# Side-chain swaps in a nanobody against a TUDOR domain protein

The target is the hypervirulence associated protein TUDOR domain-containing protein from Pleosporaceae.

Target sequence: MARPKTPVNAKAQSKYAKGDRVWVFYDVEWELGTVNGPGGSSESSGRYEVARDADKPNPLVFDTSNIRKK

Starting nanobody, numbered sequentially rather than by an antibody scheme: QVQLQESGGGLVQAGGSLRLSCAASGRTSRINAMGWFRQAPGKEREFVAAINFITGRTYDADSVKGRFAISRDNAKNTVYLQMNSLKPEDTAVYYCAASLVFFVSPKEKYYDYWGQGTQVTVSS

Computed backbone of the complex, before any changes:
Amino acid sequence: MARPKTPVNAKAQSKYAKGDRVWVFYDVEWELGTVNGPGGSSESSGRYEVARDADKPNPLVFDTSNIRKK
Amino acid sequence: QVQLQESGGGLVQAGGSLRLSCAASGRTSRINAMGWFRQAPGKEREFVAAINFITGRTYDADSVKGRFAISRDNAKNTVYLQMNSLKPEDTAVYYCAASLVFFVSPKEKYYDYWGQGTQVTVSS
Repeated sequence: MARPKTPVNAKAQSKYAKGDRVWVFYDVEWELGTVNGPGGSSESSGRYEVARDADKPNPLVFDTSNIRKK
Repeated sequence: QVQLQESGGGLVQAGGSLRLSCAASGRTSRINAMGWFRQAPGKEREFVAAINFITGRTYDADSVKGRFAISRDNAKNTVYLQMNSLKPEDTAVYYCAASLVFFVSPKEKYYDYWGQGTQVTVSS
């Protein structure tokens, strides 16, 4: 199955801040969410905890390869 | 901090079967996925199989599809690799790995913890 496209005008970046609105790739498509903060012991790890709009009580940690600026 | 312990490796004749186990211990509540990689002498380590704990989705490398199956014991943080119809080219050290990151592809960079490996040798 072909990978879903990145949303139009979404851009990859290596650093995010708490409160940033982002796209994250969940399962088969990109979903909107809000960055809660780093997802590891260091921002250089390239990981962020993101609360997706579809499931806000259950944030997940994403690698920046699967995060795009909204 | 997660510790991974593989077991079940050994010597088997071609066409035979083995079942590998990997038990995770320590701070396991943040594990999002576990999987298996293997490395034969003189080759790069390659993906074999993985299971995403959040979605339940499994992933298999093309070279093992239909022969190997990954599964999870939901009551434990243990995954299994059932290896059937083994071939000499399956000979390798098999490594268990665990990821704290949510992913949809089994890229090696997503795995945070690694076991020490277990040897599987398939004789012709």

Every structure and binding outcome here comes from computation rather than experiment.

## Trial 1: F102H and K107R

In the binder's CDR3, F102 rests against the target's Y26, L60 and F62 and shares a backbone hydrogen bond with V61, while K107 has no lasting contact. Predicted binding after these swaps is greatly reduced. The variant cannot be placed reliably, and the two effects cannot be separated.

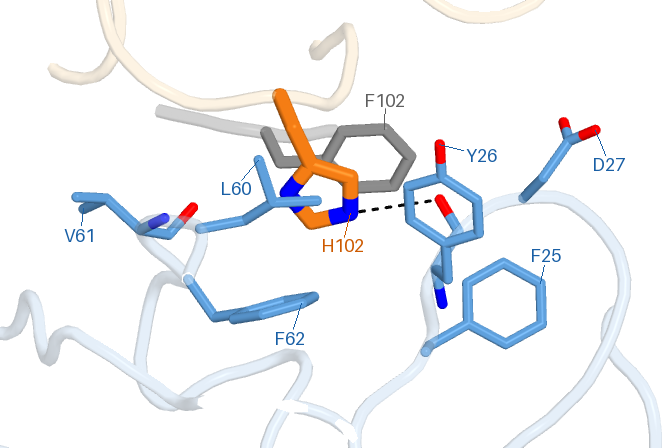
F102H near the target's Y26, L60, V61 and F62, with the old side chain gray, the new one orange and target residues blue. In every panel, a dashed line is a polar contact in that particular model; only those that persist from model to model count as bonds in the text.

## Trial 2: T55S and Y110L

T55 in CDR2 grazes the target's Y26 and D27, and Y110 in CDR3 lies against D63 and hydrogen-bonds to S65. With these swaps, predicted affinity falls. No dependable pose emerges. Leucine lacks tyrosine's ring and hydroxyl, which may matter, though T55S could also contribute.

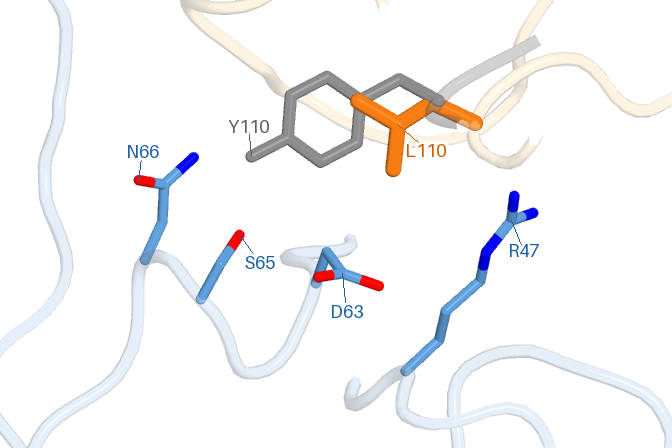
Y110L near the target's R47, D63, S65 and N66.

## Trial 3: F102H and V104T

F102 again starts against the target's Y26, L60 and F62, while V104, also in CDR3, touches F25 and D27. The bottom line is improved predicted binding, and this variant becomes the parent sequence.

H102 keeps phenylalanine's contacts and adds a hydrogen bond to the target's Y26 backbone, while T104 keeps valine's partners. A ring that can also hydrogen-bond plausibly suits this spot, although either swap could supply the gain. Histidine is evidently tolerated here, which casts suspicion on K107R in trial 1.

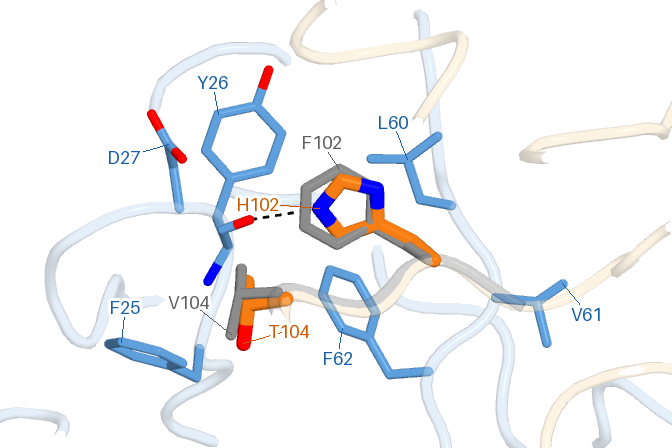
F102H and V104T near the target's F25, Y26, D27, L60, V61 and F62.

## Trial 4: I54K and G56D

In CDR2, I54 touches the target's Y26 and L60, and G56 has no stable partner. Bearing these swaps, the binder is predicted to bind more strongly, so both join the parent sequence.

K54 still lies against L60, probably through its hydrocarbon stem, and makes a backbone hydrogen bond to Y26. D56 finds no partner, and the binder's V101 loses touch with the target's V61, F62 and D63. These contacts do not clearly explain the gain.

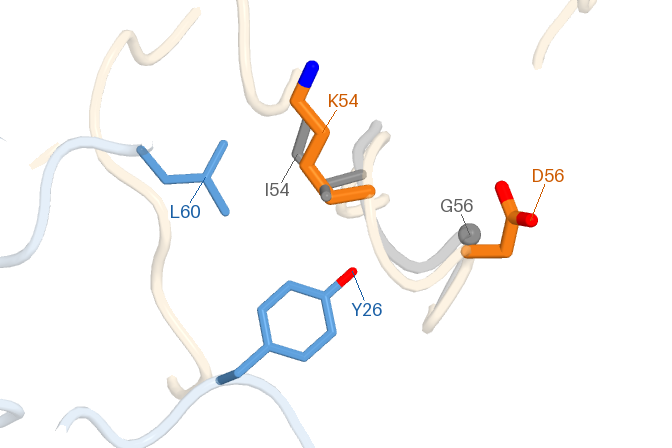
I54K and G56D with the target's Y26 and L60.

## Trial 5: V101A and Y110R

In CDR3, V101 sits against the target's R47, and Y110 against D63. Following these swaps, the target is expected to be bound less well than by the parent sequence.

A101 touches R47 and V61, while R110 gains a salt bridge to D63 and a backbone hydrogen bond to R47. These may not repay the lost bulk of valine or the lost tyrosine ring.

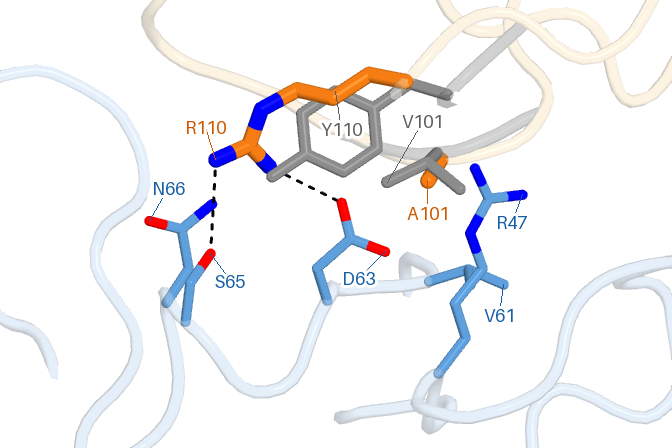
V101A and Y110R near the target's R47, V61, D63 and S65.

## Trial 6: D112Y

D112 in CDR3 forms a salt bridge with the target's R47. Modelled binding after this swap is sharply reduced, and the binder's position becomes uncertain. Tyrosine is bulky and neutral, so the lost charge pairing is a likely cause.

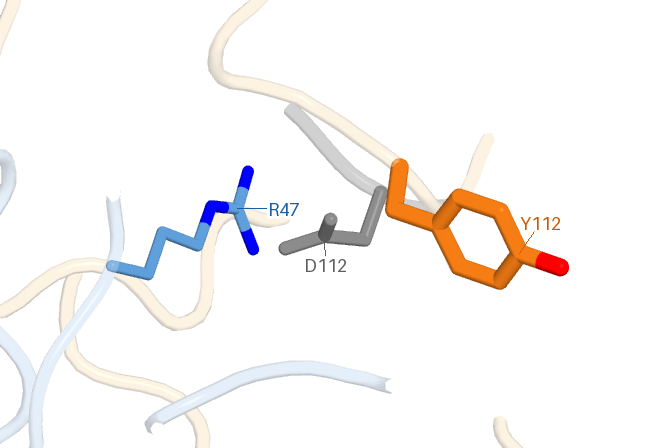
D112Y beside the target's R47, with the variant laid onto the earlier design's pose.

## Trial 7: Y111F

Y111 in CDR3 makes no persistent contact with the target. When its hydroxyl is removed, predicted affinity rises, and F111 enters the parent sequence. F111 has no steady partner either, so any benefit is presumably indirect, perhaps through the loop's shape.

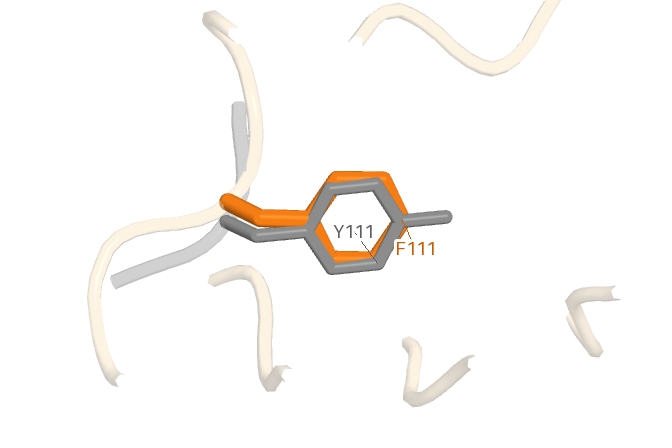
Y111F, with no target residue close enough to draw.

## Trial 8: N32F and T55N

N32 in CDR1 brushes the target's L60, and T55 in CDR2 now rests on Y26 and D27. The result is much poorer predicted binding.

Neither new residue holds a contact. The binder's K54 also leaves the target's L60, and its R57 loses a salt bridge to D27. Either swap may have dislodged CDR2.

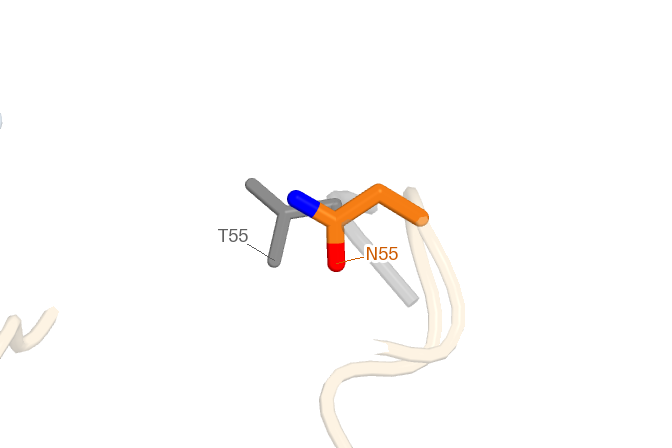
T55N, with the old binder laid onto the new pose and no target residue close enough to draw.

## Trial 9: T104M

T104 in CDR3 lies against the target's F25. Bearing methionine instead, the binder is predicted to bind less strongly. M104 reaches F25, Y26 and D27, so touching more is not enough. A short, branched side chain probably fits better than a long, flexible one.

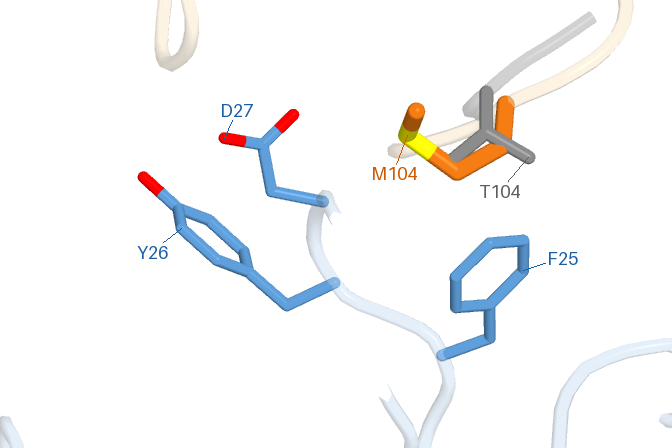
T104M near the target's F25, Y26 and D27.

## Trial 10: Y110S and D112Q

In CDR3, Y110 leans on the target's D63, and D112 pairs with R47. Following these swaps, the target is expected to be bound far worse than by the parent sequence.

No trustworthy pose results. Glutamine removes the charge, echoing trial 6, though losing the tyrosine ring may add to the damage.

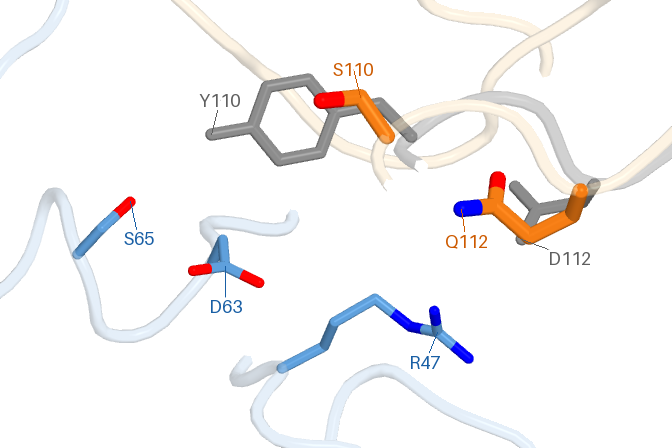
Y110S and D112Q near the target's R47, D63 and S65.

## Trial 11: N32R and Y110E

N32 in CDR1 lightly touches the target's L60, and Y110 in CDR3 covers D63. Predicted binding after these swaps is heavily reduced, with no reliable placement. Glutamate could be repelled by D63, or arginine could crowd CDR1.

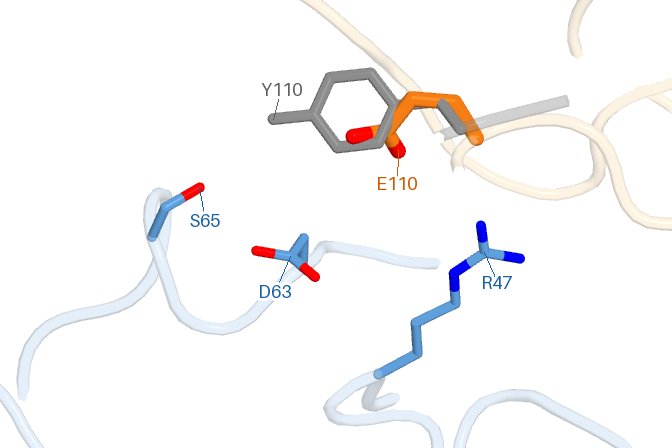
Y110E near the target's R47, D63 and S65.

## Trial 12: L100Y and T104W

In CDR3, L100 skims the target's R47 and V61, while T104 meets F25. With both enlarged, computed affinity falls steeply.

Y100 only grazes V61. W104 spreads across the target's M1, A2, R3 and F25 and hydrogen-bonds to N66. Despite that reach, excess bulk at 104 is a plausible problem, as in trial 9, although L100Y may share responsibility.

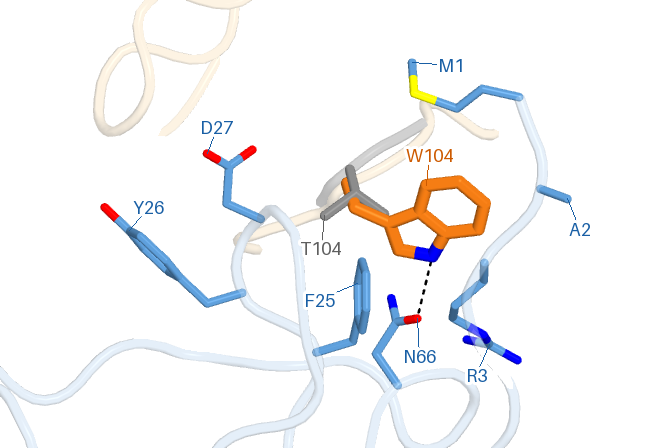
T104W near the target's M1, A2, R3, F25 and N66.

## Trial 13: V101D

V101 in CDR3 nestles against the target's R47. The bottom line is far poorer predicted binding, with no credible pose. Aspartate might have paired with R47, but the target's D63 is also close, and burying a charge is costly. This position probably needs a nonpolar side chain.

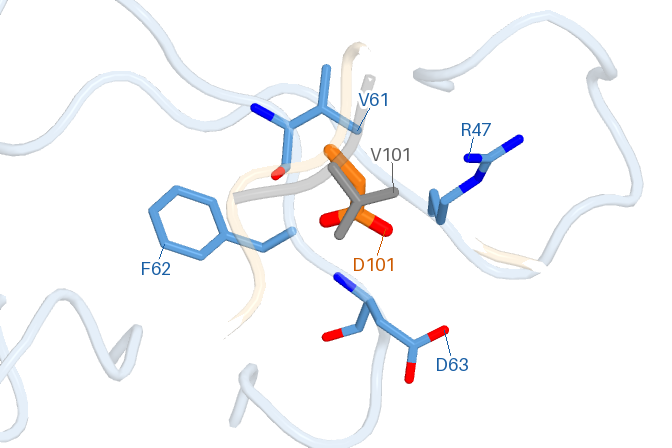
V101D near the target's R47, V61, F62 and D63.

## Trial 14: K54S and T55Y

In CDR2, K54 touches the target's L60, and T55 touches Y26 and D27. Bearing these swaps, the binder is predicted to bind more weakly. Both new residues keep the same partners, so the contacts leave the loss unexplained. Serine may be too short, or tyrosine too large.

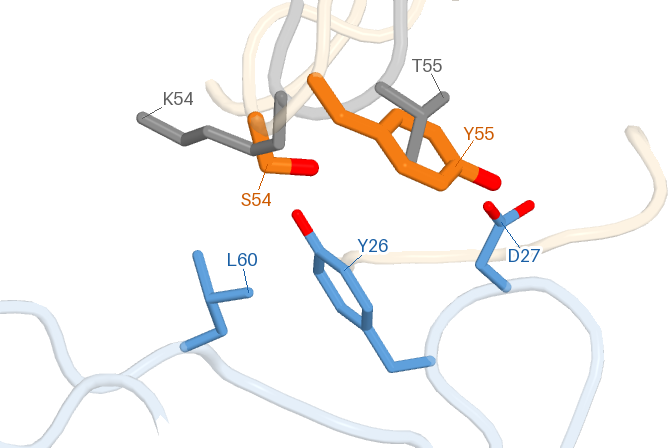
K54S and T55Y near the target's Y26, D27 and L60.

## Trial 15: R57N

R57 in CDR2 lies against the target's D27 and forms a salt bridge with it. Following this swap, the target is expected to be bound about as well as by the parent sequence, which is retained. N57 hydrogen-bonds to D27, suggesting that a neutral polar partner suffices.

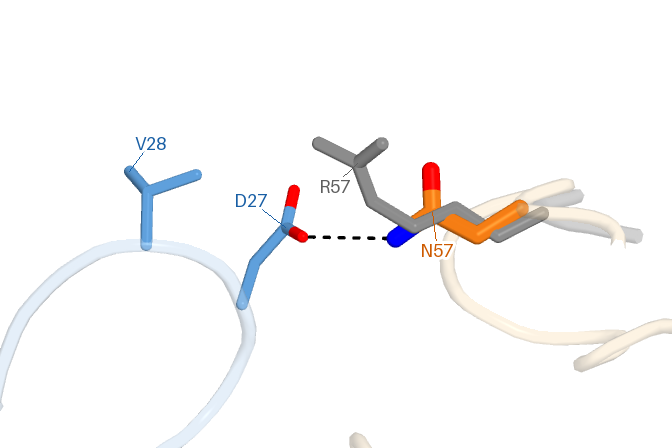
R57N near the target's D27 and V28.

## Trial 16: K54M

K54 in CDR2 rests on the target's L60. Predicted binding after this swap is essentially unchanged, and the parent sequence stays. M54 also rests on L60, so a long hydrocarbon stretch seems to matter more than charge.

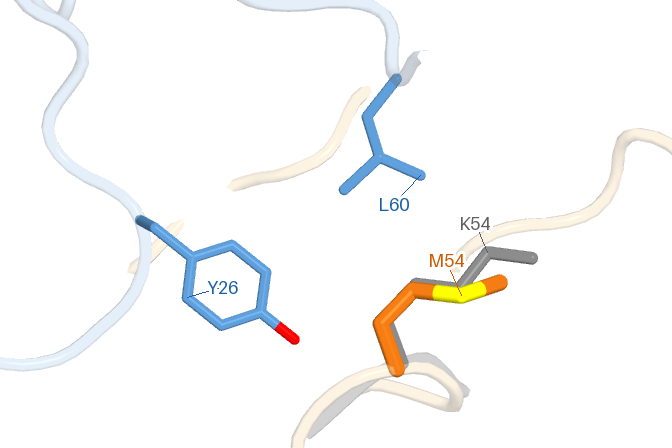
K54M near the target's Y26 and L60.

## The final design

The best design comes from trial 7. It carries I54K, G56D, F102H, V104T and Y111F, and is predicted to bind far better than the starting nanobody.

Final sequence: QVQLQESGGGLVQAGGSLRLSCAASGRTSRINAMGWFRQAPGKEREFVAAINFKTDRTYDADSVKGRFAISRDNAKNTVYLQMNSLKPEDTAVYYCAASLVHFTSPKEKYFDYWGQGTQVTVSS

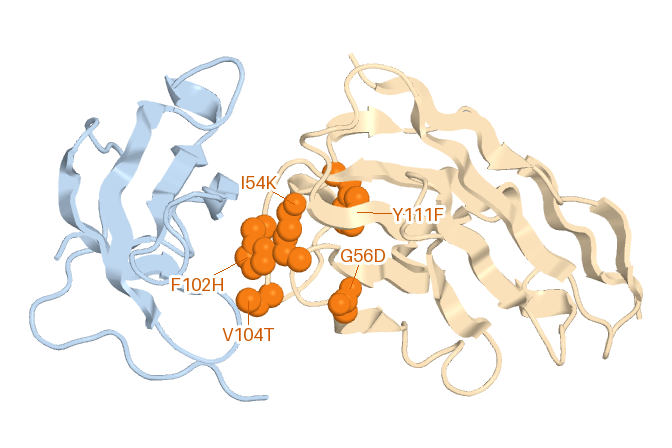
The final complex, with the target pale blue, the binder pale orange and the changed side chains as orange spheres.

## What this target wants from a binder

The predictions favor an interface carried by CDR3. Histidine at 102 fits against the target's Y26, L60 and F62, with hydrogen bonds to the backbones of Y26 and V61. Position 101 appears to need a nonpolar residue like valine, and 112 a negative charge, both facing the target's R47. Position 104 favors a compact side chain against F25, and 111 prefers phenylalanine to tyrosine. Tyrosine at 110, against the target's D63, looks worth keeping, although it was only replaced alongside other swaps.

In CDR2, the models accept lysine or methionine at 54 against the target's L60, and arginine or asparagine at 57 beside D27. Threonine is the safest choice at 55, though it too was never swapped alone. The binder's R30 in CDR1 adds a salt bridge to the target's E49, whose importance is untested.

The predictions argue against aspartate at 101, losing the charge at 112, and long or bulky residues at 104. More tentatively, they also disfavor large residues at 32.